The target is a DUF4258 domain-containing protein from a Chloroflexota bacterium.

Target sequence: MELDYSDHALFRMRRRLISAESVEAVVDAPGLRVPDRNDPTIERFFGRYSLDDDRVLRVAVNTTASPWRIVTVFFDHRMRGRL

Starting minibinder: DKLLNFKSIEELEKYLEEEVKKRLGIEVLEVKDIIFYDKNYFAAKLRVKLSNGKYIDVDLLIESKIKESKLIKQIKTDIEEEIAEQ

Here is the predicted structure of the unmutated complex.
């Protein structure tokens, strides 16, 4: 899967030590995928960071862009253990 | 909607200290580690006091030329994401 990363997303990934492989895995096979409440171009993708880790990665994706654009990425504490 | 054009670290520091509180109602305790990040960006760290009295540090990536409404929305979003990671 080819993804376009915003500079903001790359900045967050660097600071949080989030790999592109982890982001791609979540986007490819999310545990939960829902529209963003405020921006109709954005969908929120949620998935576990790894099999042995209950942290949940939240990925904001502009799915109207070609290729899809990763807008931001962070660990969502409220989702921890829920996926 | 005002187009901002930050030409120096000092100009950005002053903006963050003054306008974030005014526009978002969030108390800014410190702005630090302001650097040129890229040809079109500054990076900065913003220490803010939350309504519950706790402090958080928020890493910001700021375009040197940006509409004010976009910048304020980005800062608000960055604060919210940092809170979510707690």
């Amino acid at each position: 899967m080819e993804l376009d990363y915003s500079d903001h997303a790359l900045f967050r990934m660097r600071r949080r030590l989030i790999s592109a492989e982890s982001v791609e895995a979540v986007v490819d096979a999310p545990g939960l995928r829902v529209p963003d409440r405020n921006d109709p171009t954005i969908e929120r993708f949620f998935g576990r960071y790894s099999l042995d880790d209950d942290r949940v990665l939240r990925v904001a994706v502009n799915t109207t862009a070609s290729p899809w654009r990763i807008v931001t990425v962070f660990f969502d504490h409220r989702m921890r253990g829920r996926l | 909607d005002k187009l901002l054009n930050f030409k120096s670290i000092e100009e950005l520091e002053k903006y963050l200290e003054e306008e974030v509180k005014k526009r978002l109602g969030i108390e800014v305790l410190e702005v630090k580690d302001i650097i040129f990040y890229d040809k079109n960006y500054f990076a900065a760290k913003l220490r803010v006091k939350l309504s519950n009295g706790k402090y958080i540090d928020v890493d910001l990536l700021i375009e040197s030329k940006i509409k004010e409404s976009k910048l304020i929305k980005q800062i608000k979003t960055d604060i919210e994401e940092e809170i979510a990671e707690q």

All structures and outcomes here are computed, so any statement about binding is a prediction and not a measurement.

The first candidate, E85N, ranks far lower than the starting design. The binder's Glu85, on helix 2, forms salt bridges with the target's Arg12 and Arg16, packs against Arg16, Phe74 and Phe75, and hydrogen-bonds to the Phe75 backbone. Asparagine is shorter and uncharged, and the variant has no reliable binding pose, which suggests that the acid's charge, reach or both are needed.

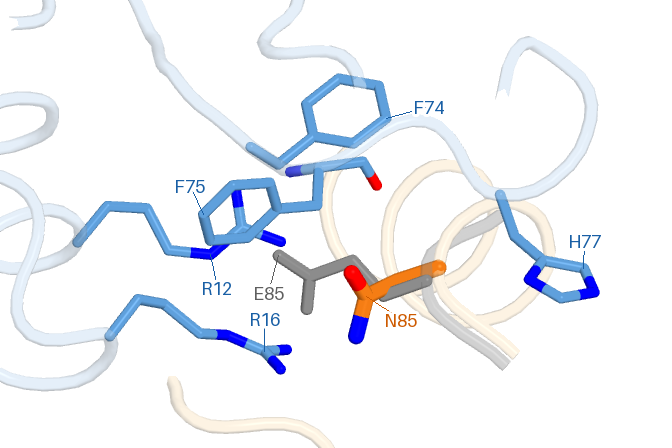
E85N, with the old side chain in gray, the new in orange, and the target's Arg12, Arg16, Phe74, Phe75 and His77 in blue. Here and below, any dashes link polar atoms that lie close in one sampled model; the discussion ignores those that don't recur across predictions.

E81P also ranks far lower. One helical turn earlier, the binder's Glu81 pairs with the target's Arg12, hydrogen-bonds to Thr72 and lies against Thr72 and Phe74. Proline gives up those polar contacts and lacks the backbone NH a helix needs, so the failure to dock convincingly may reflect damage to helix 2 itself.

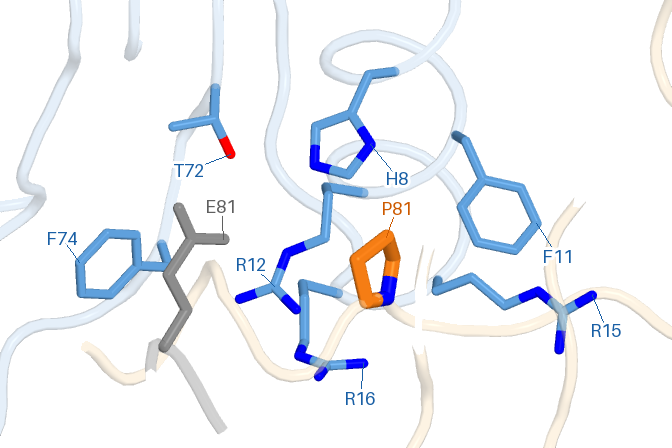
E81P laid onto the earlier design's pose, with target residues including Arg12, Thr72 and Phe74.

With F36P, predicted affinity is higher, and this candidate becomes the parent. Position 36 is on the binder's strand 2, and neither residue there keeps a steady contact with the target, so the contacts do not explain the gain.

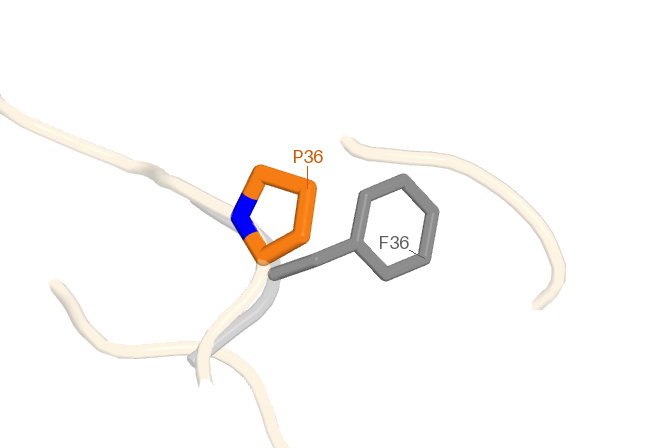
F36P, with no target residue near enough to draw.

Y15W+Q86N ranks lower than the new parent. Position 15, on the binder's helix 1, stays out of the interface, while its terminal residue 86 only grazes the target's His77 as either glutamine or asparagine. Nothing here accounts for the loss or assigns it to one edit.

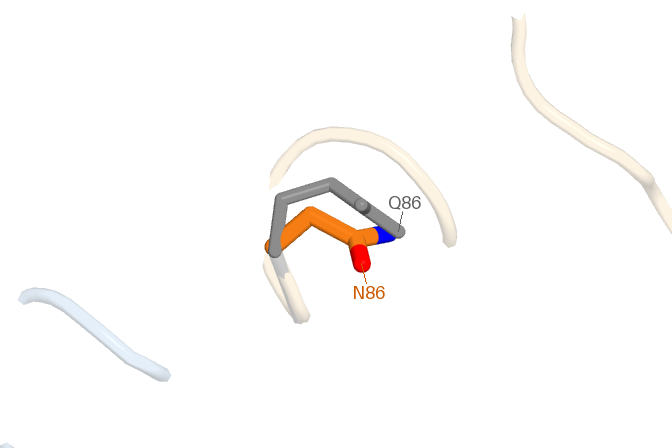
Q86N, with no target residue within drawing range.

Predicted affinity is far lower for D59I+E85K, which has no credible pose. The binder's Asp59, on strand 4, rests against the target's Phe11 and forms salt bridges with Arg15 and Arg16, the latter shared with the binder's Glu85. Isoleucine removes one negative charge and lysine reverses the other, probably a poor match for this arginine-rich surface.

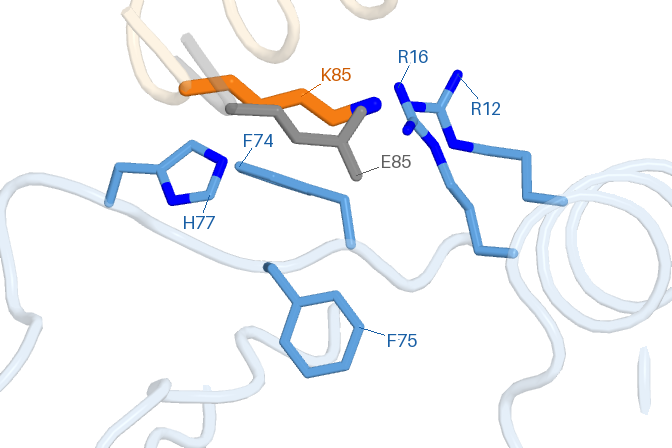
E85K beside the target's Arg12, Arg16, Phe74, Phe75 and His77.

E82L ranks lower. The parent's Glu82, on helix 2, makes a salt bridge to the target's Arg16, which leucine merely brushes. The cost could come from losing the ion pair or from placing a bulky hydrophobic group beside a charged one; this edit cannot distinguish the two.

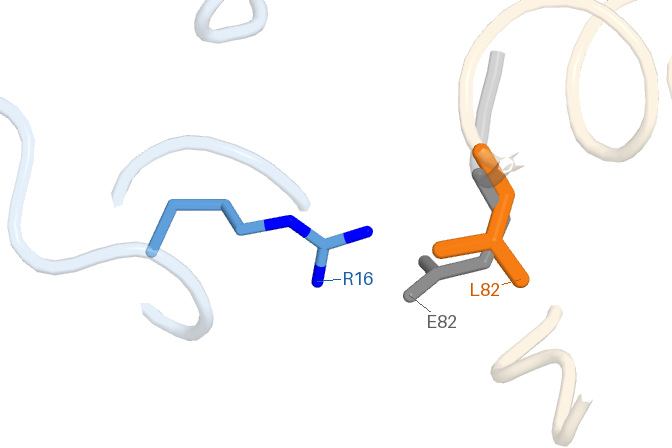
E82L next to the target's Arg16.

I9P+Y55E+K67G leaves the ranking about level, and the parent is kept. The edits fall on the binder's helix 1, strand 4 and strand 5, and none of these positions engages the target before or after, consistent with the lack of effect.

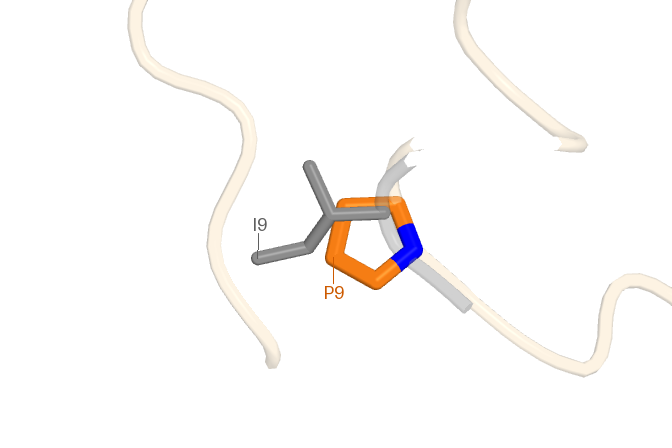
I9P, with no target residue close enough to show.

The candidate L61F+A84L+E85T ranks far lower. In the parent, Leu61 on strand 4 packs against the target's Asp7 and Phe11, and Ala84 on helix 2 sits on the target's Phe74 and makes a main-chain hydrogen bond with His77. Both grow larger, and no dependable complex is predicted. Replacing the binder's Glu85 with a short, neutral residue could be enough, as it is in E85N, so we learn little about the other edits.

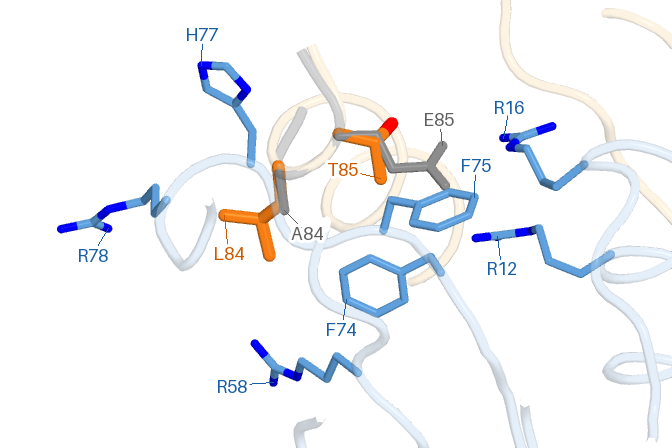
E85T and A84L laid onto the earlier design's pose, with target residues including Arg16, Phe74, His77 and Arg78.

For Y37V+D59Y+L61N, predicted affinity is far lower. The binder's Tyr37, Asp59 and Leu61 all lie on its sheet and pack around the target's Phe11. The edits shrink the first, take away the charge that pairs the second with the target's Arg15 and Arg16, and make the third polar. The pose becomes uncertain, plausibly because the site for Phe11 is disrupted, though no single edit can be blamed.

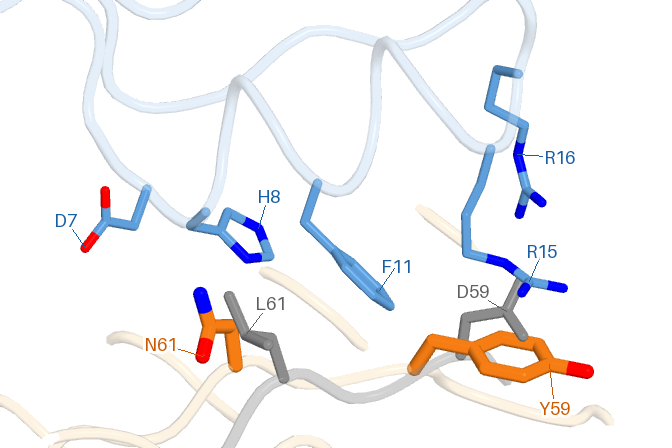
D59Y and L61N near the target's Asp7, His8, Phe11, Arg15 and Arg16.

Y37I+E85R+Q86S ranks far lower, again without a trustworthy pose. The binder loses the Tyr37 ring from the target's Phe11 and shortens a residue that hardly reaches His77. The likeliest problem is the binder's new Arg85, which puts a positive charge where glutamate pairs with the target's Arg16.

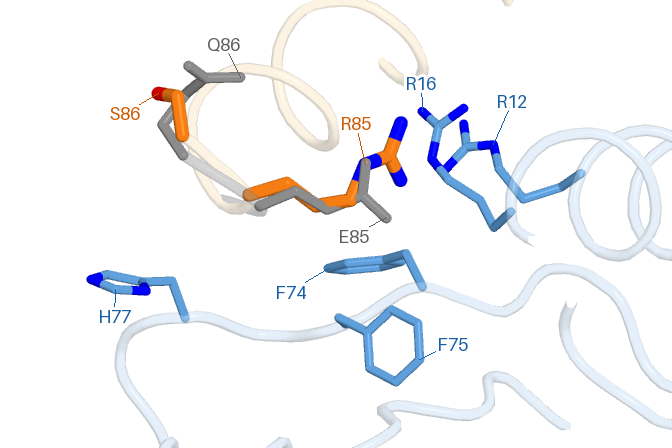
E85R and Q86S laid onto the earlier design's pose, with the target's Arg12, Arg16, Phe74, Phe75 and His77.

Y37Q+D78G ranks about the same as the parent and is not carried forward. The binder's Gln37 no longer packs on the target's Phe11, and Gly78 on helix 2 gives up the aspartate's hydrogen bond to His8 and salt bridge to Arg12. The binder's Tyr41 also stops packing against the target's Asp7. However, the binder's Glu81 now hydrogen-bonds to His8 and packs against Arg12, which may compensate. In this setting, neither Tyr37 nor Asp78 appears indispensable.

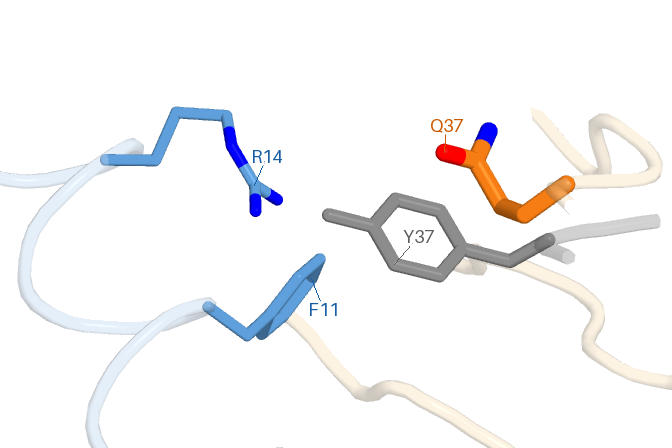
Y37Q beside the target's Phe11 and Arg14.

E81D+A84L ranks higher and takes over as the parent. The binder's shorter Asp81 loses the contacts with the target's Arg12 and Thr72 but still packs on Phe74. The binder's Leu84 keeps the Phe74 contact and the main-chain bond to His77, and also reaches the target's Arg78. That extra packing is a reasonable explanation, although the edits are not tested separately. The result also suggests that the earlier trouble with L61F+A84L+E85T lies outside position 84, and that E81P suffers from more than lost polar contacts.

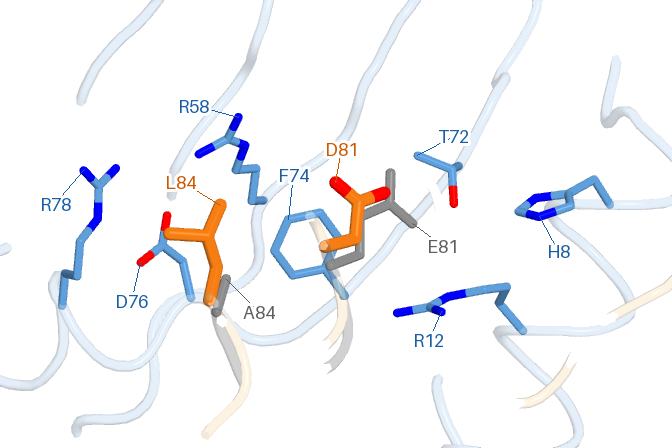
A84L and E81D, with target residues including Arg12, Thr72, Phe74 and Arg78.

Predicted affinity is higher again with S8T+I66V+E82A, which becomes the parent. Binder positions 8, in a loop, and 66, on strand 5, have no steady target contact either way. Ala82 drops the salt bridge to the target's Arg16, and the binder's Glu85 loses its packing on Arg16 and its contacts with Phe75, while the binder's Asp78 picks up a salt bridge with Arg12. These shifts do not clearly explain the gain. The Glu82 ion pair is evidently expendable here, so E82L may have been hurt by leucine itself.

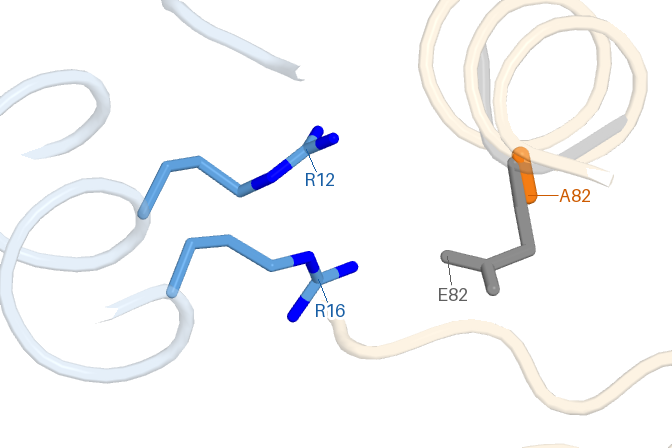
E82A near the target's Arg12 and Arg16.

A43S+L60F+L61H ranks far lower, with no well-defined complex. The binder's Ala43, on strand 3, and Leu61 both pack on the target's Phe11, with Leu61 also meeting Asp7, whereas Leu60 only skims Phe11. Serine and histidine probably make this patch too polar for an aromatic ring, and the larger Phe60 may disturb the sheet.

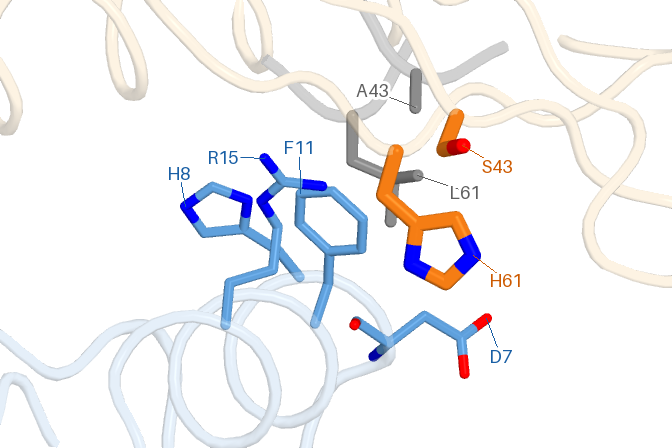
L61H and A43S beside the target's Asp7, His8, Phe11 and Arg15.

With L60N+D78G+Q86K, predicted affinity is far lower and the pose is unresolved. Gly78 removes the binder's links to the target's His8 and Arg12, a change tolerated earlier when Glu81 was there to step in. Asp81 may be too short for that. Alternatively, Asn60 may weaken the binder's core, or its Lys86, near the target's His77, may add unwelcome positive charge.

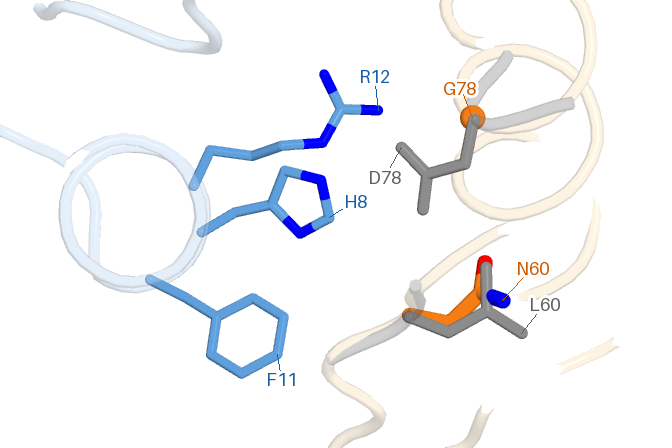
D78G and L60N with the target's His8, Phe11 and Arg12.

L60F+K73R+E85M ranks far lower and yields no convincing pose. Position 60 is marginal to the interface, and arginine could in principle preserve the salt bridge from the binder's Lys73, on helix 2, to the target's Asp39. Methionine can pack on the target's Phe74 but cannot pair with Arg12 and Arg16 as glutamate does. That fits every other replacement at 85, although Phe60 also appears in another poorly ranked candidate.

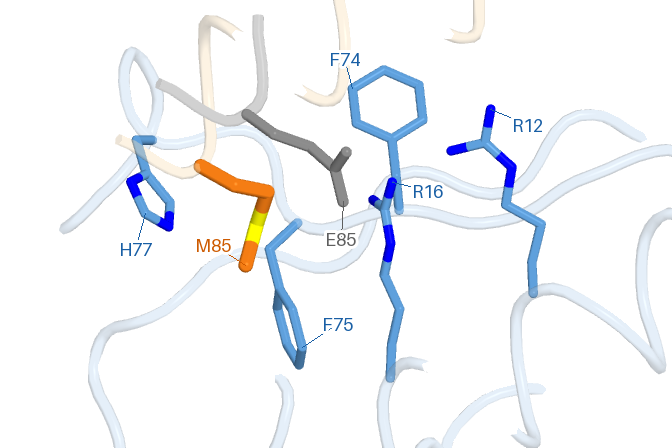
E85M beside the target's Arg12, Arg16, Phe74, Phe75 and His77.

The best design overall carries S8T+F36P+I66V+E81D+E82A+A84L. It ranks far higher than the start, and its interface is predicted with confidence.

Final sequence: DKLLNFKTIEELEKYLEEEVKKRLGIEVLEVKDIIPYDKNYFAAKLRVKLSNGKYIDVDLLIESKVKESKLIKQIKTDIEDAILEQ

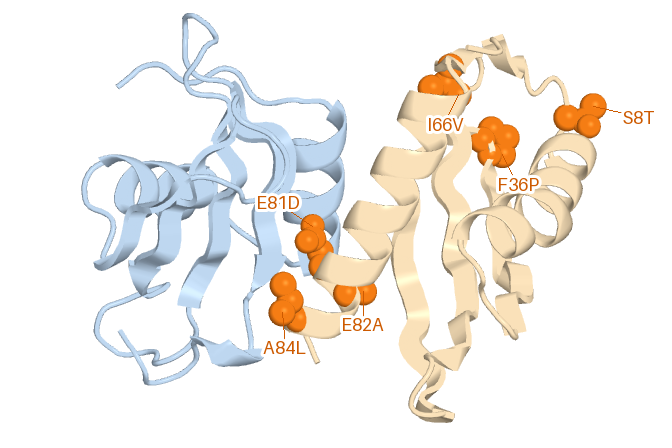
The final complex, with the target in pale blue, the binder in pale orange and side chains that differ from the start as orange spheres.

Against this target, the predictions favor acids facing the arginines and nonpolar packing on the two phenylalanines, Phe11 and Phe74. The clearest preference is for glutamate at binder position 85, bridging the target's Arg12 and Arg16. On the binder's sheet, Asp59 pairs with Arg15 and Arg16, while small Ala43 and aliphatic Leu61 cradle Phe11; these are best kept, though they are only ever changed in combination. The binder's Tyr41 hydrogen-bonds to the target's Asp7, and its more replaceable Tyr37 packs on Phe11 and bonds to Arg14.

Along helix 2, the favored arrangement has the binder's Asp81 and Leu84 on the target's Phe74, with Leu84 extending to Arg78 and bonding through its backbone to His77. The binder's Gln74 and Asp78 hydrogen-bond to the target's His8, Asp78 also pairs with Arg12, and Lys73 meets the target's Asp39. Position 82 can be as small as alanine. The predictions argue against neutral or basic residues at 85, proline at 81 and leucine at 82, and, less directly, against losing the acid at 59, replacing Leu60, or putting polar side chains at 43 and 61.